The target is the helicase ATP-binding domain of zebrafish DNA excision repair protein ERCC-6-like: SLYRDGRKGGILADDMGLGKTIQVISFLSGMYDAELANHTLLVMPTSLIKNWVREFAKWTPGMRVKEFHGSSKTERNRNLERIQRKGGVIITTYQMLINNYEQLGSNGHREFKWDYVILDEAHKIKTSSTKTAKSAHAIPAKNRVLLTGTPVQNNLREMWALFDFACQG

The starting design is a 67-residue minibinder: SRELKRRRLILAYNALQFAKRLYSGEYFSDPESGDEGESEEERRAREAKMLRALQARYDRALREYRQ

Here is the predicted structure of the unmutated complex.
Amino acid sequence: SLYRDGRKGGILADDMGLGKTIQVISFLSGMYDAELANHTLLVMPTSLIKNWVREFAKWTPGMRVKEFHGSSKTERNRNLERIQRKGGVIITTYQMLINNYEQLGSNGHREFKWDYVILDEAHKIKTSSTKTAKSAHAIPAKNRVLLTGTPVQNNLREMWALFDFACQG
Amino acid sequence: SRELKRRRLILAYNALQFAKRLYSGEYFSDPESGDEGESEEERRAREAKMLRALQARYDRALREYRQ
């Protein structure tokens, strides 16, 4: 089968966190090619930014990917406008999400609705999970996805409860 | 080339696997995060359309790799 060259089936896809990264990237690429999605906001801890950028460049170099973080407000604004207008992926951090959710959900004076808002490794948030959840839900989105397995720690249990509260209202 | 076909196949396979995991509920997703006014039936139809598209891409990539 597909994974015959020295690996047992899908072990490469399941063994490491890198399996989730290529799966998400591949999914977005396939959705964009089929014109079933055009705009994704991808949120992660700061330490993961470089890895996600590298993986997008490696696997889907034709995909428009821009970063929304760092100190240059002008650069962040330009990147956001470009992706909202032309489609693609905005990669940002949890701190930027909390500080800029109104801007991320707006195209100037109008509401902007993302096809996907995806939160990666939410258990590594150093900021309050309540602020994070409120910010994420304030951004209009067709789909909101949390990329974590079943929580086994108290902080992950808190994130699950947070999304349950958001679903109620 | 065979390397390009293999790369295309890897991408198509992984996209399909992610979609299957997402729609089976393996990843947490907000059940009210779809389009406003979309019924459960309409959501299932949209997800089926997405899954069919990804399945077709995988089937094509597999055929090309096996040539």

The site has a helical part and a strand edge. The binder's first helix lies against the target helix carrying I22, Q23, S26 and F27, with binder R7, I10 and L11 gathered around target W59, and binder F18 among target Q23, V24, F27 and L147. A loop and short strand follow, in which binder F28 and D30 form backbone hydrogen bonds with target L146 and R144. The second helix covers target G30, M31 and L36. Everything said here about structures and binding comes from computational prediction, not from measurement.

The first variant, G34D, is predicted to be neutral. The loop glycine only grazes target A141 and K142, and the aspartate ends up near target E111. Like charges should repel, but an exposed loop can presumably absorb that. The starting design remains the parent, the best design so far and the basis for the next variant.

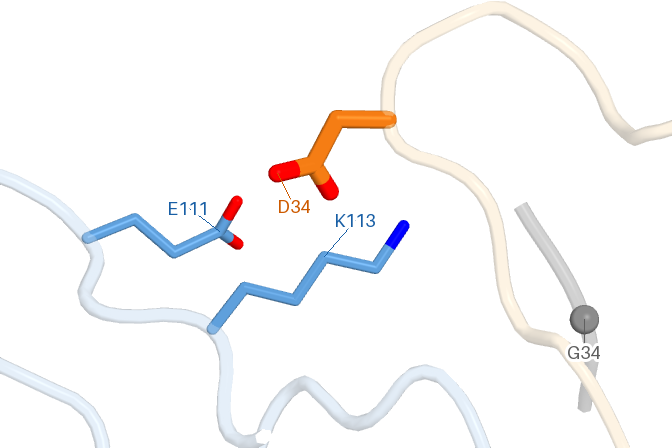
G34D near target E111 and K113, with the old binder laid onto the new pose, the old side chain gray, the new one orange and target residues blue. In every panel, a dashed line is a polar contact in that particular model; the description keeps to bonds found in a majority of the models.

L11K+F18N ranks far worse and is dropped. In the parent, L11 rests against target S26 and W59, and F18 occupies the largely hydrophobic patch around target V24, F27 and L147. With both made polar, the binder cannot be placed reliably. Lost hydrophobic packing is the likely cause, though the two contributions cannot be separated.

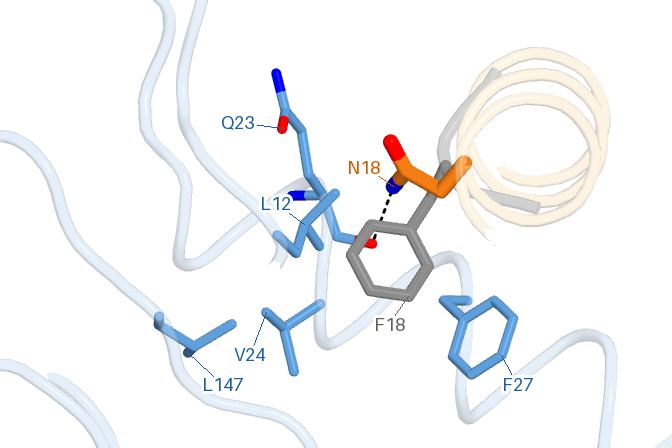
F18N with target L12, Q23, V24, F27 and L147.

F28P+D30E is expected to be a stronger binder and becomes the parent. Proline keeps the backbone hydrogen bond and packing with target L146 but gives up the phenyl ring's contacts with target W160 and F163. Glutamate keeps the hydrogen bonds to target H137 and the R144 backbone, loses the R144 salt bridge, and now lies against H137. The pose shifts, bringing binder S29 onto target V145. The strand may simply sit better, but neither substitution can be credited alone.

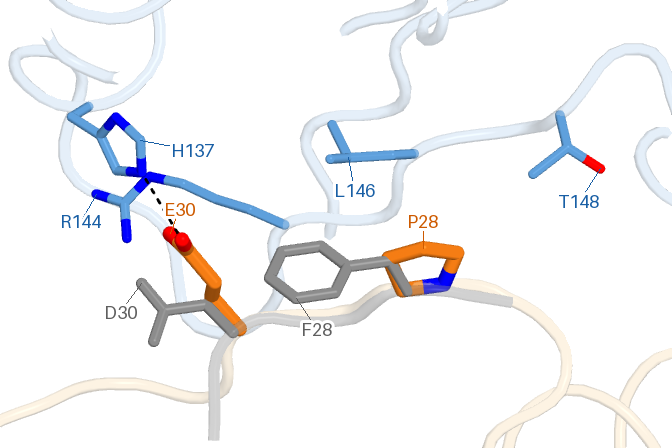
F28P+D30E with target H137, R144, L146 and T148, the old binder laid onto the new pose.

E30W leaves the ranking about where it was, so E30 stays. The indole trades the interactions with target H137 for packing against target L146 and F163, while the backbone bond to target R144 persists. On the second helix, binder K49 and R57 lose their packing with target L36 and G30, so gains and losses may cancel.

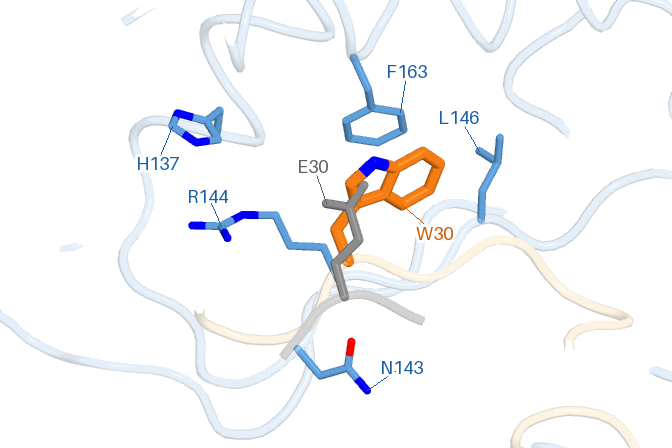
E30W among target H137, R144, L146 and F163.

A19L+Y27I is predicted to be beneficial, and both substitutions are carried forward. Leucine offers target F27 a larger hydrophobic partner than alanine did. In the binder's loop, Y27 leaned on target L147, whereas isoleucine only brushes that strand. Binder L22 and M50 now also reach target F27, and binder R57 gains a hydrogen bond to target S29. Fuller enclosure of the F27 ring is a plausible explanation, whichever substitution brings it about.

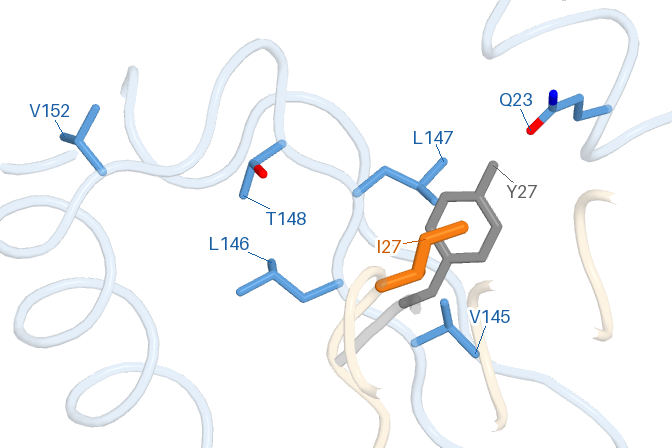
Y27I beside target V145, L146 and L147.

A15I+F18K is expected to be a much weaker binder than this new parent. A15 sat against target S26, and F18 in its hydrophobic patch. The variant adopts a different pose, with I15 against target L18, M159, L162 and F163, and K18 against target M159. Probably the original arrangement cannot accommodate a buried charge, a branched side chain at the close contact with S26, or both.

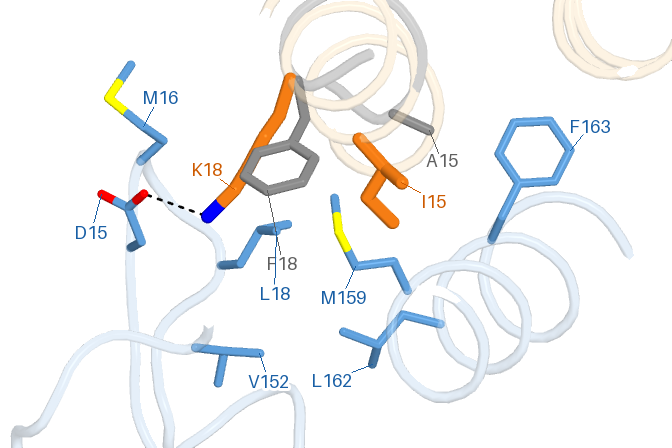
A15I+F18K with target L18, M159, L162 and F163, the old binder laid onto the new pose.

N14I+F18S also ranks far worse. Isoleucine extends the asparagine's contacts with target I22 and Q23 to target L18 and S26. Serine makes a hydrogen bond to the backbone of target Q23 but replaces none of the ring's packing. The pose shifts, and binder E32 loses its links to target K113 and K142. Extra hydrophobic contact one helical turn away apparently cannot make up for vacating the F18 site.

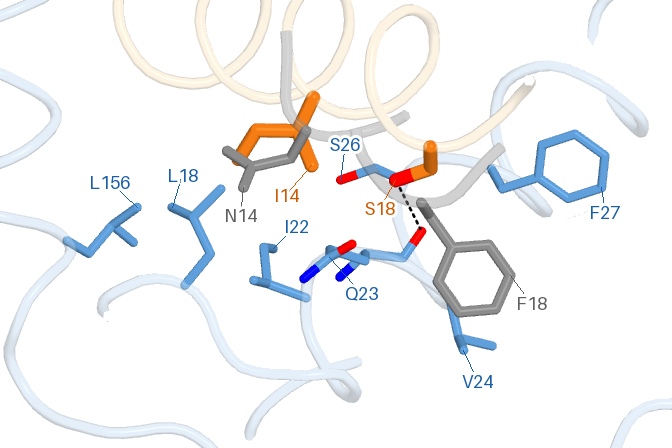
N14I+F18S with target L18, I22, Q23, V24, S26 and F27.

For R6Y+E30V the prediction is essentially no change, and the parent is kept. Tyrosine gives up the arginine's salt bridge with target D15 and hardly reaches target M16. Valine loses the hydrogen bond to target H137 and moves from target F163 to A166 and C167, still pairing with the R144 backbone in a shifted pose. Neither lost polar interaction seems essential.

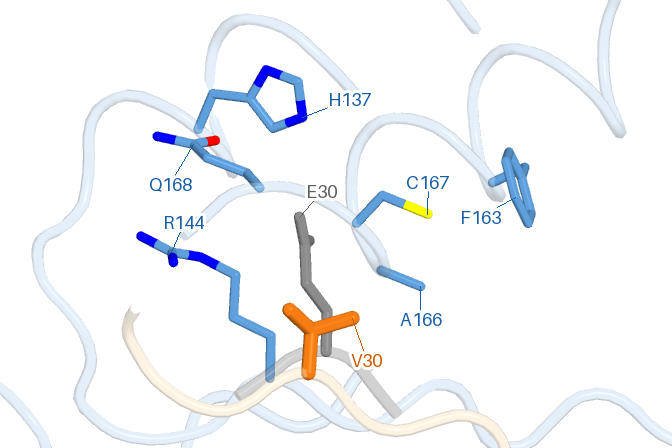
E30V with target H137, R144, F163, A166 and C167.

N14M+E32Y is expected to hurt and is set aside. Methionine touches the same target residues as asparagine, I22 and Q23. Tyrosine retains the loop's backbone bond and packing with target K142 but cannot form the glutamate's salt bridge with target K113. That lost charge pair is a reasonable suspect, although the pose also shifts and binder L11 leaves target T60, so the methionine may share the responsibility.

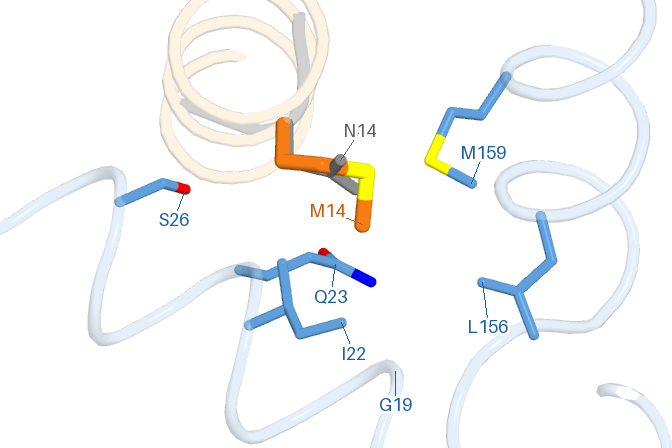
N14M near target I22, Q23 and S26, the old binder laid onto the new pose.

F18H+Y65L is predicted to be strongly deleterious. No dependable binding pose emerges. Y65, on the second helix, has no consistent contact with the target, which points toward position 18, though an effect on the binder's own fold is possible. Histidine is aromatic, but it is smaller and more polar than phenylalanine and probably a poor match for target V24, F27 and L147.

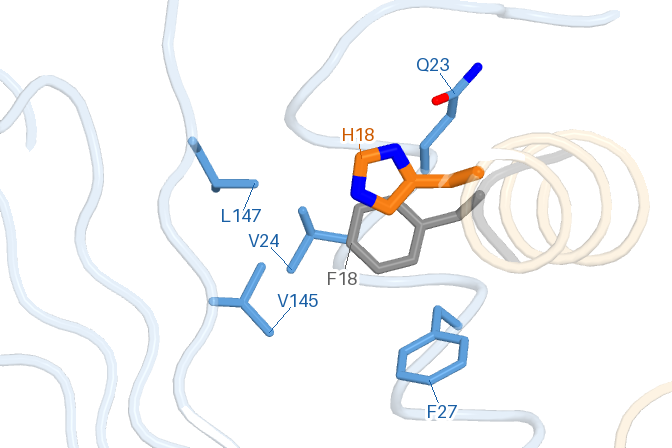
F18H with target Q23, V24, F27 and L147, the variant laid onto the parent's pose.

Y23V ranks better and becomes the parent. Neither tyrosine nor valine at this first-helix position makes a lasting contact with the target, and the contact gained lies elsewhere, between binder E30 and target W160. The benefit belongs to this single substitution, but direct contacts do not explain it. It may act through the binder's own packing.

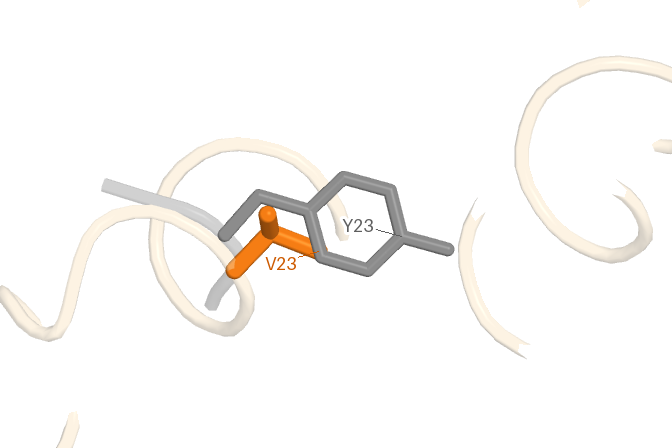
Y23V, with no target residue close enough to be drawn.

P28Y+R66D comes out neutral and is not kept. The proline, which in this parent rests on target L156, gives way to a ring that reaches target L146, R157 and W160, and the backbone bond to L146 is preserved. Binder E30 adds a hydrogen bond to target W160, while position 66 stays off the interface. Broader contact here brings no evident advantage.

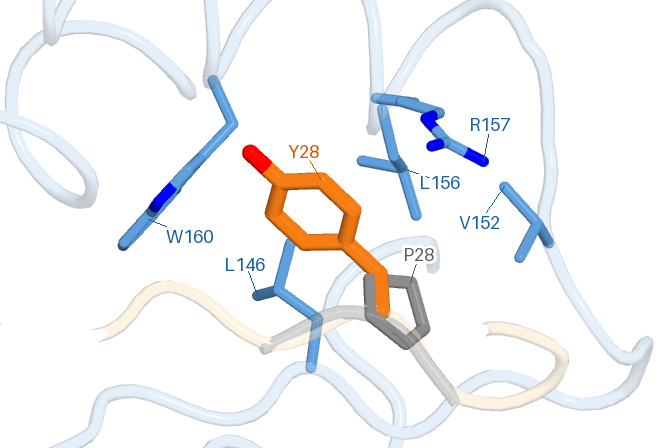
P28Y with target L146, L156, R157 and W160.

R7V+S29F is expected to be a weaker binder. Valine still touches target W59, as arginine did, and phenylalanine adds target N143 to the serine's contact with target V145. However, the pose shifts and binder E30 loses target W160. A bulky residue within the short strand may disturb its seating, though shortening the side chain beside W59 could also contribute.

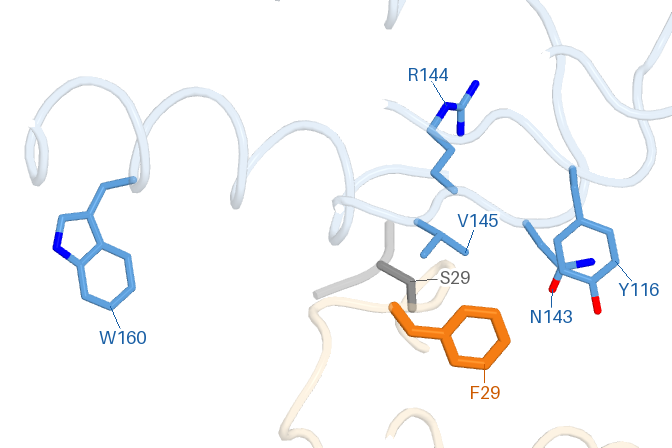
Binder S29F with target Y116, N143, R144, V145 and W160.

I10Y+S29R likewise ranks worse, and the parent stands. Tyrosine keeps contact with target W59 but exchanges target M16 for I22, and arginine lies against target V145 as serine did. The pose moves, with new hydrogen bonds to target K58 and S26, but binder L11 loses target T60 and binder E30 again loses target W160. The repetition suggests that binder position 29 is better small, although neither variant isolates it.

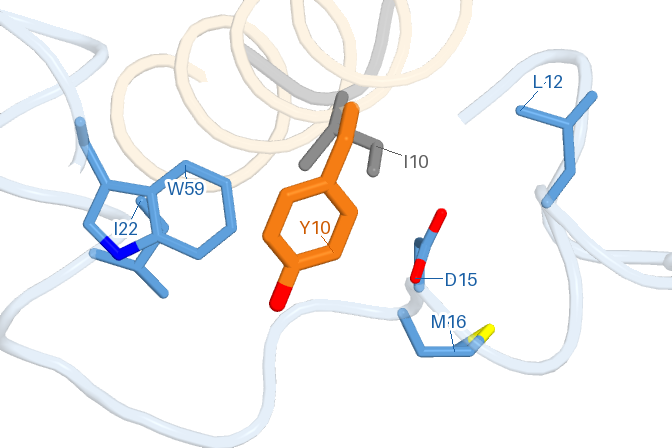
I10Y with target M16, I22 and W59.

F18L+R21T is expected to hurt badly. Leucine still meets target Q23 and F27 but falls short of V24 and L147, and threonine loses the arginine's hydrogen bond to Q23. In the shifted pose, binder L22 leaves target V145 and the backbone bond between binder P28 and target L146 is lost. Hydrophobicity alone may be insufficient at position 18, where the phenyl ring spans the target's helix and strand, but the loss of R21 may matter too.

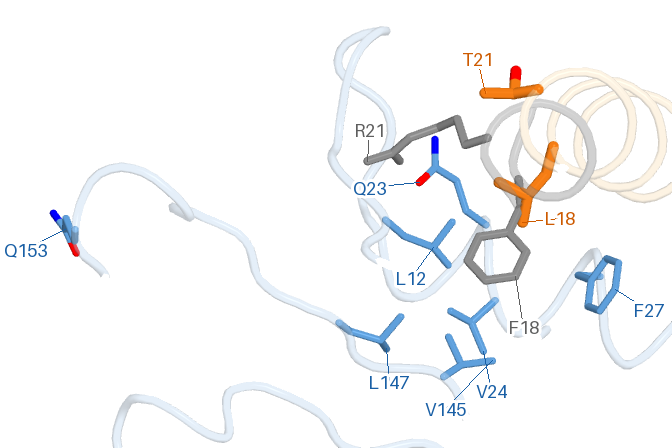
F18L+R21T with target Q23, V24, F27, V145 and L147.

N14Y+P28F ranks level with the parent and is not adopted. Tyrosine exchanges the asparagine's hydrogen bond to the backbone of target M16 for contact with target I22, while staying on Q23. Phenylalanine lies against target L146 instead of L156 and keeps the backbone bond. Binder M50 and L54 lose target F27. Since restoring F28 has no clear cost in this pairing, proline itself seems dispensable.

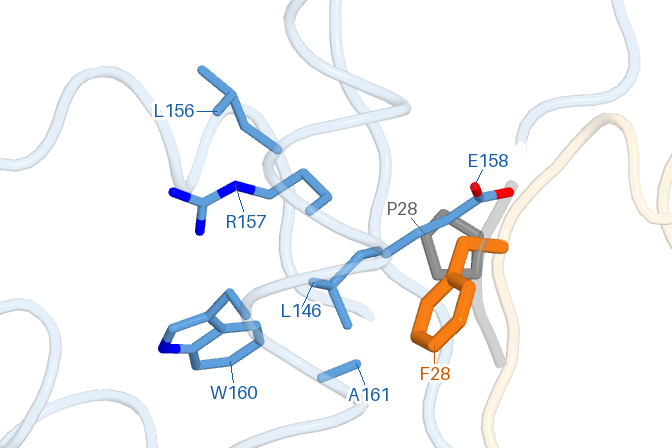
P28F with target L146, L156, R157 and W160.

Y13P is predicted to be severely deleterious. The tyrosine lies against target M16, and with proline in its place no reliable complex is obtained. Proline lacks the amide hydrogen needed within a helix, so it probably distorts the segment that presents binder I10, L11, N14 and F18, in addition to removing the ring.

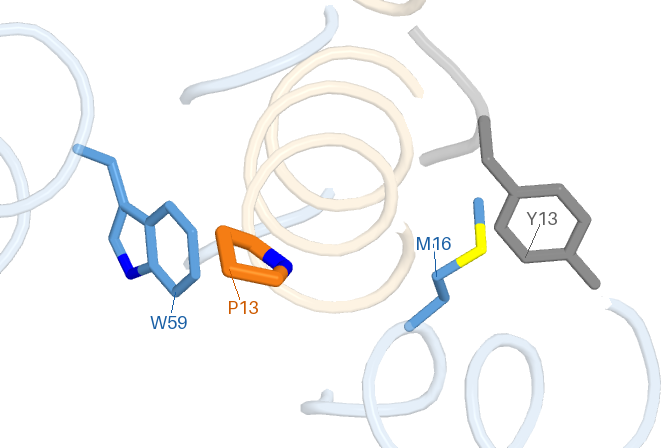
Y13P near target M16 and W59, the variant laid onto the parent's pose.

P28E is expected to make little difference, and proline is retained. The pose shifts and the side chain moves from target L156 to L146, but the backbone bond with L146 survives. That a charged residue does about as well as proline or an aromatic ring suggests this position works mainly through its backbone.

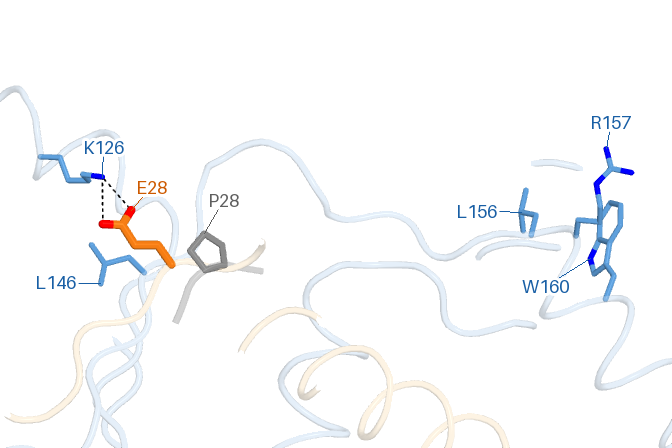
P28E with target K126, L146, L156, R157 and W160.

The best design overall carries A19L+Y23V+Y27I+F28P+D30E, ranks far better than the start and has a confidently predicted interface: SRELKRRRLILAYNALQFLKRLVSGEIPSEPESGDEGESEEERRAREAKMLRALQARYDRALREYRQ

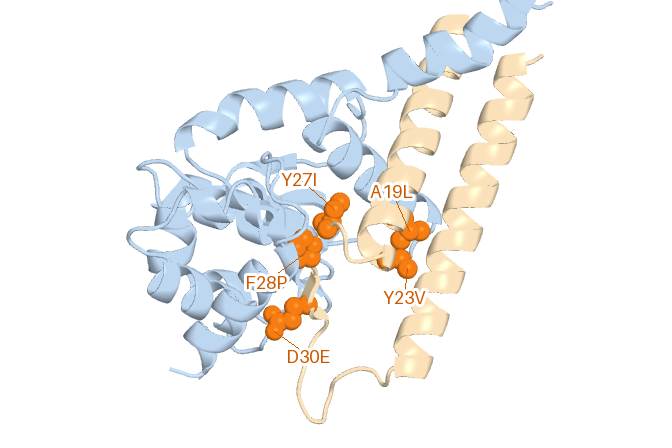
The whole final complex, with the target pale blue, the binder pale orange and side chains that differ from the start as orange spheres.

The predictions favor an unbroken first helix with phenylalanine at binder position 18, reaching target V24, F27 and L147 together. Every variant that replaces it ranks far worse, although each also carries a second substitution. Around it, the favored design puts aliphatic I10 and L11 against target W59, a small A15 against target S26, and L19, M50 and L54 around target F27. Polar side chains line the edges, pairing binder R21 with target Q23, binder E32 with target K113, and binder R57 with target S29 and D33.

Along the target's strand edge, the predictions favor backbone pairing of binder positions 28, 30 and 32 with target L146, R144 and K142. Side chains at 28 and 30 can vary widely, whereas serine appears preferable to a large residue at binder position 29. Valine is favored over tyrosine at binder position 23, despite making no steady target contact. The things to avoid are a polar or smaller residue at 18, proline within the first helix and, more tentatively, bulk at 29 or loss of the negative charge at 32.